Researcher: This site on the LppP/LprE lipoprotein of Corynebacterium variabile mixes exposed aromatic rings with charged side chains and loop backbone. How does a minibinder cover the greasy parts without stranding the polar groups?

The target is: MDPDSPVITSHTADVPAPELDGMTWVYHGESNYDPCAALSYATVVQSEVGDAQFQSQLMLFHDGEYLGVGTDTVQQHTEVVDSGDDFVTVRYKDYEALRDSGEPFAAAPKYTTVVTYRWVGDHVEPEGRIPNLD

The starting binder is: GNSSFSFYSVEEFKRFLREKGGYSEEEIKEIVRKSMSSRKAFEEALEKFREIFRKHGIEEDDEDLKEIFKDGLWLVFRQMK

Backbone model:
Amino acid sequence: MDPDSPVITSHTADVPAPELDGMTWVYHGESNYDPCAALSYATVVQSEVGDAQFQSQLMLFHDGEYLGVGTDTVQQHTEVVDSGDDFVTVRYKDYEALRDSGEPFAAAPKYTTVVTYRWVGDHVEPEGRIPNLD
Amino acid sequence: GNSSFSFYSVEEFKRFLREKGGYSEEEIKEIVRKSMSSRKAFEEALEKFREIFRKHGIEEDDEDLKEIFKDGLWLVFRQMK
């Protein structure tokens, strides 16, 4: 794996821009990029605001070629919790689940959902519910 | 967190800022945009948010207030689209 590959940074501008004027995507080195893997990932976050992360996105690659993003909308927090040669498992903060729980904002850390992206021979198939699509 | 001063919706968060913090709706939008794009603005807005709690005699953990504020800002921002 090569998390320093220029292929990653050459594509950050291809990620639809953060929805806040003047912000860009920043790559901090979180990746399992491998041009021989059926599926690789990299994560990006909006330009740094100290320890307050507000917008994040997942980049996906097949055989080293950039495919696109993991979610149609940006996510507040994106955490890769497992990966292999043909899959990436991501934990997202899930504000829909929080709202539906009837619990207060302080309970937000309890509400995450897990999505596994898998290369299935000719495309990436997400396994699980992708949250926060509104 | 207890039910008396917990936020259960983005509307409760915004109402708190208007009624207890004295912010107009336009000021709330500006606070959200600035706080999400500047470390200094975020820290200043967070301290004012904490002061509202102290002024009303509500003791809450500072780290909990920080996380609540971050979530509130993000949720208001999503509505502004």

Modeller: Each variant is compared with the incumbent, the best design so far, and only an improvement is carried forward. All structures and outcomes here are predictions, not measurements, and real binding may differ.

Researcher: What does R78→Y do, in the binder's fourth helix?

Modeller: Predicted affinity is about the same. Tyrosine keeps arginine's hydrogen bonds to the backbone of target N132 and D134 and adds packing against both, with no evident benefit.

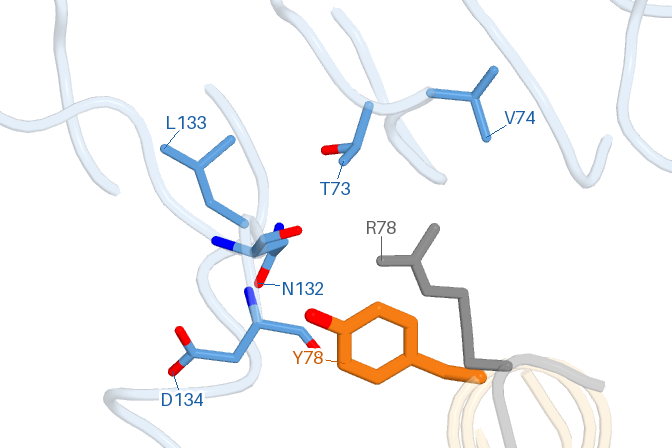
R78→Y near target N132 and D134, with the old side chain gray, the new one orange and target residues blue. The close-ups each come from a single predicted structure, whose polar contacts are dashed; only those that persist from model to model count as bonds in the text.

Researcher: And S38→I in a loop, with F77→K in helix 4?

Modeller: By the model, this variant is less likely to bind. Binder S38 only grazes target V49, while F77 rests against target E19 and L20. Charging that hydrophobic position may hurt, but the variant cannot be placed reliably, and neither change is isolated.

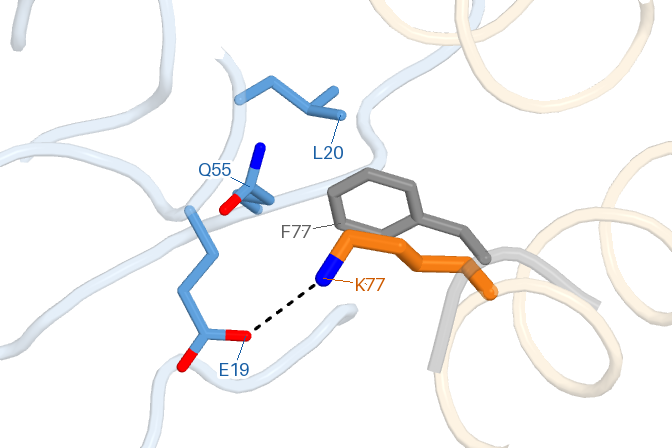
F77→K beside target E19, L20 and Q55.

Researcher: What about F13→N in helix 1, with F77→L?

Modeller: Predicted affinity decreases sharply. The incumbent's F13 touches target F105, and a polar replacement might also disturb the binder's core. Leucine stays hydrophobic but lacks the ring. With no dependable pose, the cause remains uncertain.

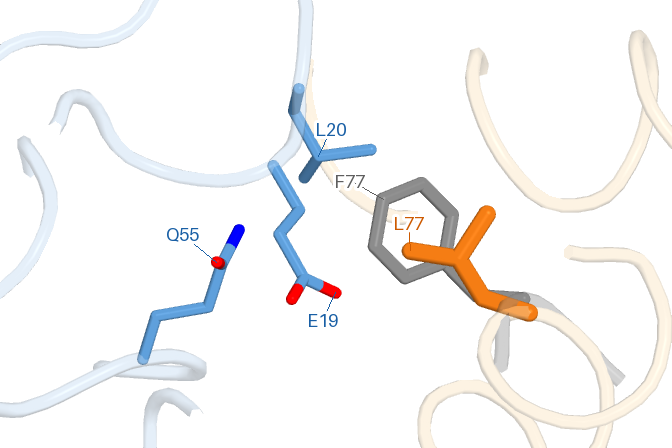
F77→L beside target E19, L20 and Q55.

Researcher: How about I52→L in helix 3 and G72→A in helix 4?

Modeller: Predicted affinity increases, making this the incumbent. Alanine packs against target F105, which glycine scarcely reaches, although binder F13 loses that contact. The added methyl may fill a gap and steady the helix. Position 52 has no lasting target contact either way, but could contribute through the fold.

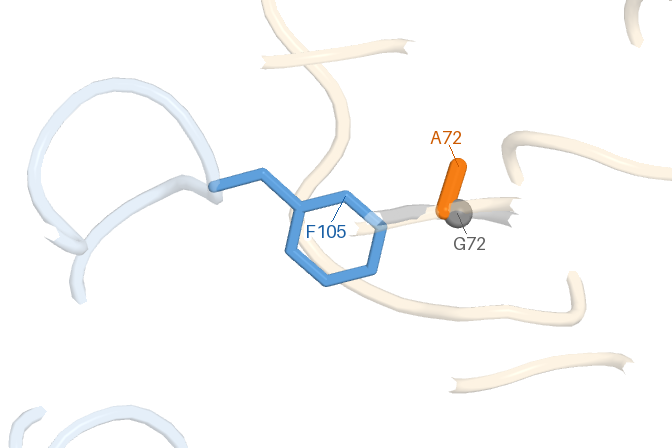
G72→A beside target F105.

Researcher: Then A72→F with R78→N, both in helix 4?

Modeller: The model makes binding less likely. Phenylalanine still meets target F105, but asparagine gives up arginine's salt bridges to target E19 and D134 and its hydrogen bond to the N132 backbone. That loss may outweigh contacts gained elsewhere, though the larger ring could also be costly.

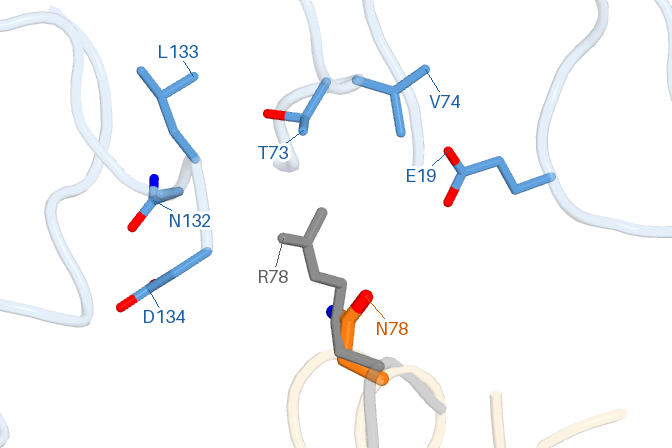
R78→N near target E19, N132 and D134.

Researcher: What of F77→M and K81→R, toward the binder's C terminus?

Modeller: This pair is more likely to bind, by the model, and both changes are kept. Methionine lies against target E19 and Q55, where phenylalanine meets E19 and L20. Arginine retains the E19 salt bridge and adds a hydrogen bond to the target's D134 backbone. Either flexible packing or extra hydrogen bonding could explain the gain.

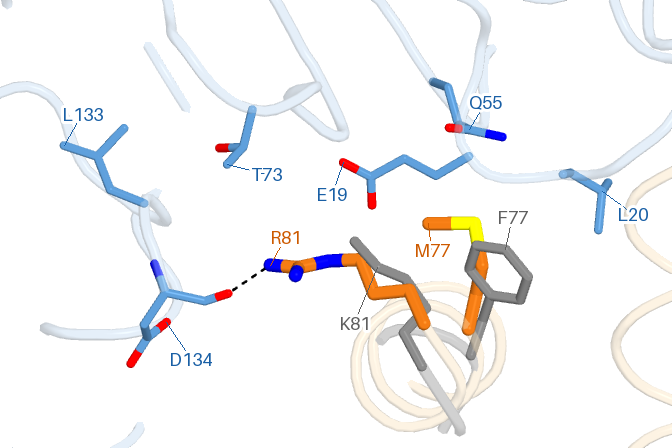
F77→M and K81→R among target E19, L20, Q55 and D134.

Researcher: And R33→K with M36→F, in helix 2?

Modeller: Predicted affinity holds roughly level, so the incumbent stays. Phenylalanine keeps the contacts with target Q46 and F54 and adds L20, M23 and Q55, while lysine largely withdraws from L20. The effects may cancel.

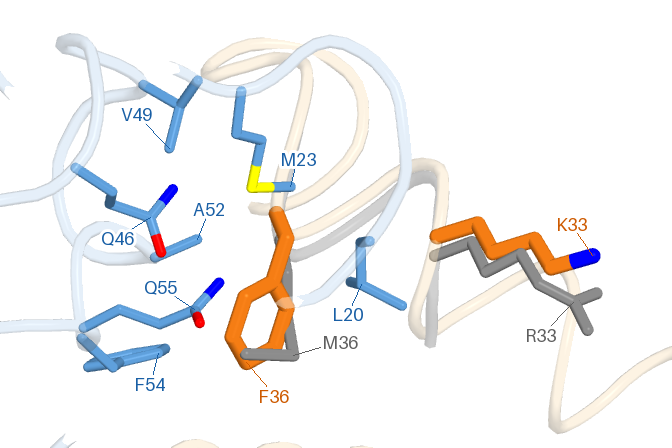
M36→F and R33→K near target L20, M23, Q46 and F54.

Researcher: What happens with Y8→S in the N-terminal loop and D71→Y in helix 4?

Modeller: Binding becomes far less likely in the model. Serine hardly reaches target G102, E103 and P104, which binder Y8 covers. Tyrosine at 71 gains hydrophobic contacts but forfeits aspartate's salt bridge to target K93 and hydrogen bond to Y95. Either change could be responsible.

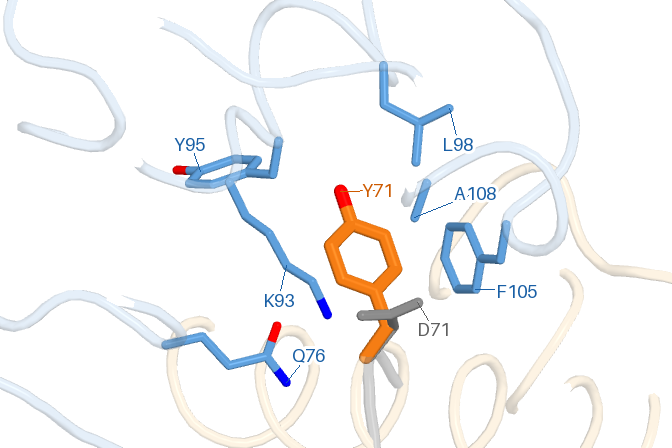
D71→Y among target K93, Y95, L98, F105 and A108.

Researcher: How do S6→N in that loop and F42→M in helix 3 fare?

Modeller: Predicted affinity decreases. Asparagine still touches target P104 but lacks serine's hydrogen bonds to the F105 and A106 backbone. Methionine loses phenylalanine's hold on target F54. Both losses plausibly matter.

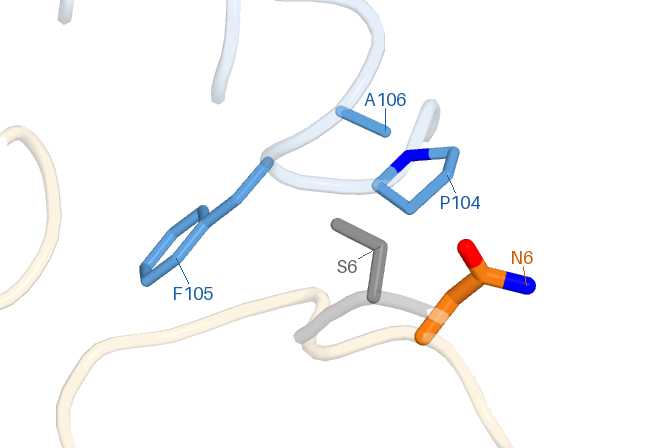
S6→N beside target P104, F105 and A106.

Researcher: Suppose D71→Y comes with Y8→N?

Modeller: There is a large decrease in predicted affinity. Asparagine also leaves target G102 to P104 mostly uncovered, and position 71 again loses its polar bonds. Since both variants remove Y8 and introduce Y71, the two effects remain entangled.

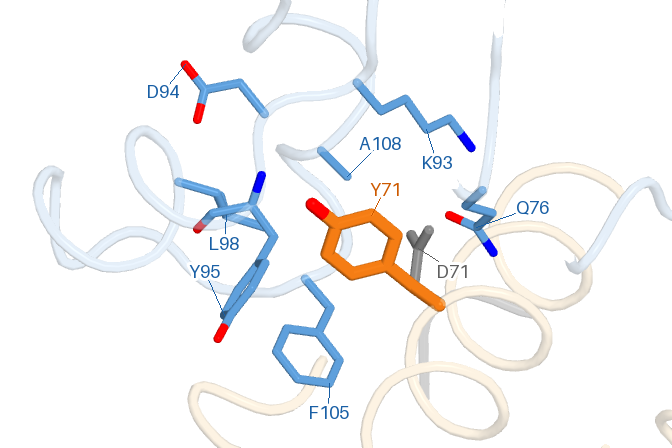
D71→Y near target K93, Y95, L98 and F105.

Researcher: And D71→S alone?

Modeller: Predicted affinity increases, and serine joins the incumbent. It keeps the hydrogen bond to target Y95 and adds contact with F105, so this position's salt bridge to K93 is dispensable. Binder D64 and E67 now reach target A106, suggesting that a smaller side chain lets the helix settle closer, despite some packing lost at target V49 and F54.

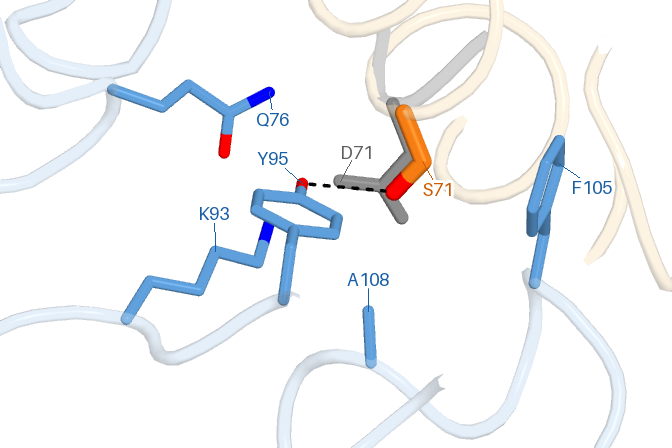
D71→S among target K93, Y95 and F105.

Researcher: What about F7→I in the N-terminal loop, with R78→K?

Modeller: The model rates this more likely to bind, and both changes carry forward. Isoleucine preserves the packing and backbone hydrogen bond with target F105. Lysine trades bonds to the target's N132 and D134 backbone for a salt bridge with E19, which binder R81 relinquishes. The new pairing may help, but neither change earns sole credit.

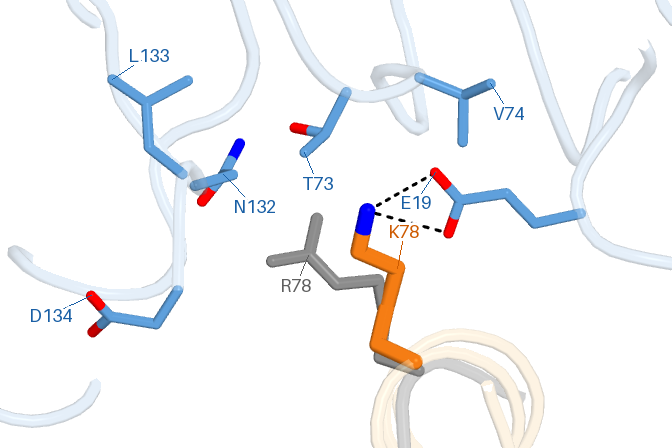
R78→K near target E19, N132 and D134.

Researcher: What does R39→K do in helix 3?

Modeller: It leaves predicted affinity essentially unchanged, so arginine stays. Packing against target V49 disappears, but the main-chain hydrogen bond to E48 survives, and may be the more important contact.

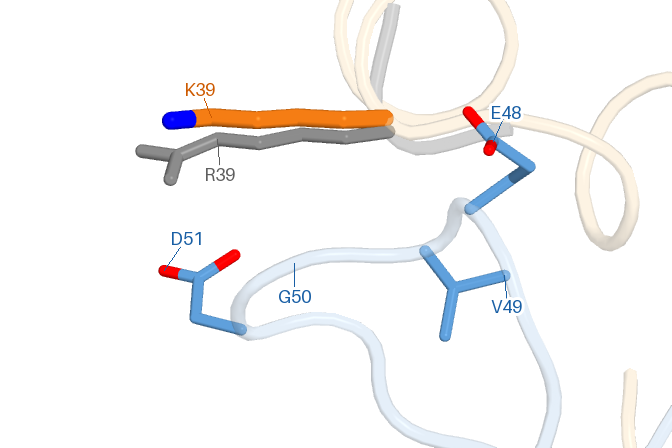
R39→K beside target E48 and V49.

Researcher: And Y8→W, with S37→L in helix 2?

Modeller: That variant is much less likely to bind, by the model. Tryptophan still covers target E103 and P104 and hydrogen-bonds to the G102 backbone, while leucine reaches M23, which serine only brushes. Binder R33 loses target L20, and binder M77 loses E19. Added bulk may shift the fit, but the contacts hardly explain so large a drop.

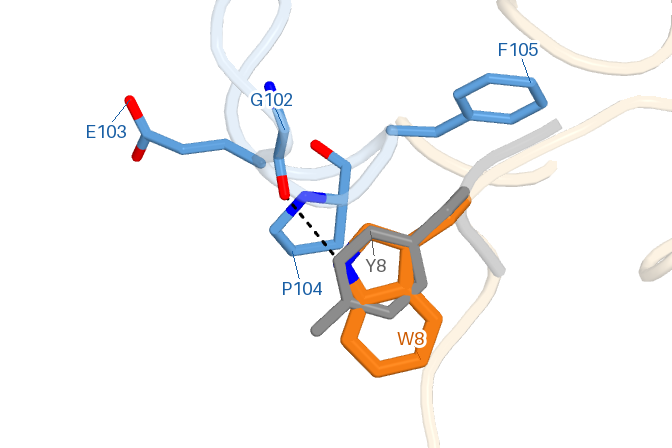
Y8→W beside target G102, E103 and P104.

Researcher: How about I7→T with R39→P?

Modeller: Predicted affinity decreases steeply. Threonine keeps the contacts with target F105, though it is more polar. Proline lies against target E48, V49 and G50 but has no amide hydrogen, and the backbone bond to E48 vanishes. That is a plausible cause, although not an isolated one.

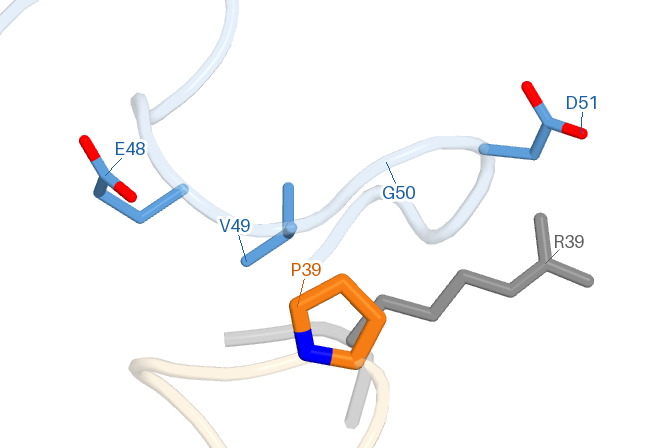
R39→P beside target E48, V49 and G50.

Researcher: And K70→F with L75→K, in helix 4?

Modeller: By the model, binding is far less likely. In the incumbent, K70 bonds to the target's A52 backbone and lies along F54, while binder L75 meets target Y95 and F105. No reliable pose emerges, but losing a hydrogen-bond donor and putting charge into a hydrophobic contact could both hurt.

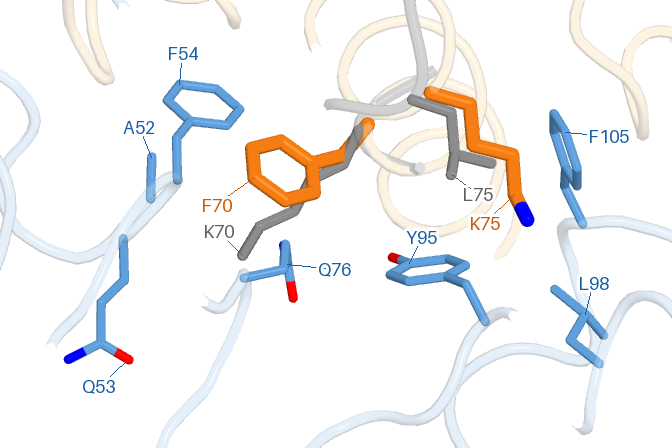
K70→F and L75→K, laid onto the incumbent's pose, near target A52, F54, Y95 and F105.

Researcher: Which design is best overall?

Modeller: The one carrying F7→I, I52→L, D71→S, G72→A, F77→M, R78→K and K81→R. Its predicted affinity is far above the starting binder's, and its interface is confidently modelled.

Its sequence is: GNSSFSIYSVEEFKRFLREKGGYSEEEIKEIVRKSMSSRKAFEEALEKFRELFRKHGIEEDDEDLKEIFKSALWLVMKQMR

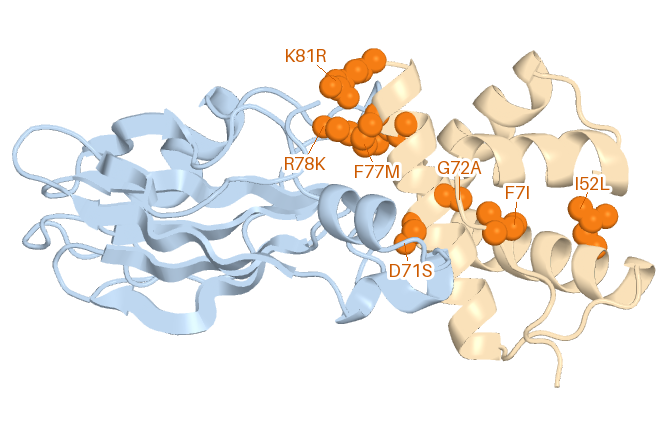
The final complex, with the target pale blue, the binder pale orange and side chains that differ from the start as orange spheres.

Researcher: So what does this target want from a binder?

Modeller: The predictions favor a helix fitted closely against target F54, Y95 and F105. On the binder, that means small residues at 71 and 72, with a hydrogen-bonding group at 71, and hydrophobic ones at 68 and 73 to 75. Binder M36 and F42 also cover target F54, while a flexible hydrophobe at 77 and a positive charge at 78 suit the region around target E19.

At the edges, they favor serine at binder position 6, a hydrophobe at 7, tyrosine at 8 and lysine at 70, with backbone hydrogen bonds to target Q46, E48 and F105 intact. They disfavor proline at 39, lysine at 75 or 77, small polar residues at 8 and large rings at 71 or 72, though each of those warnings rests on paired changes.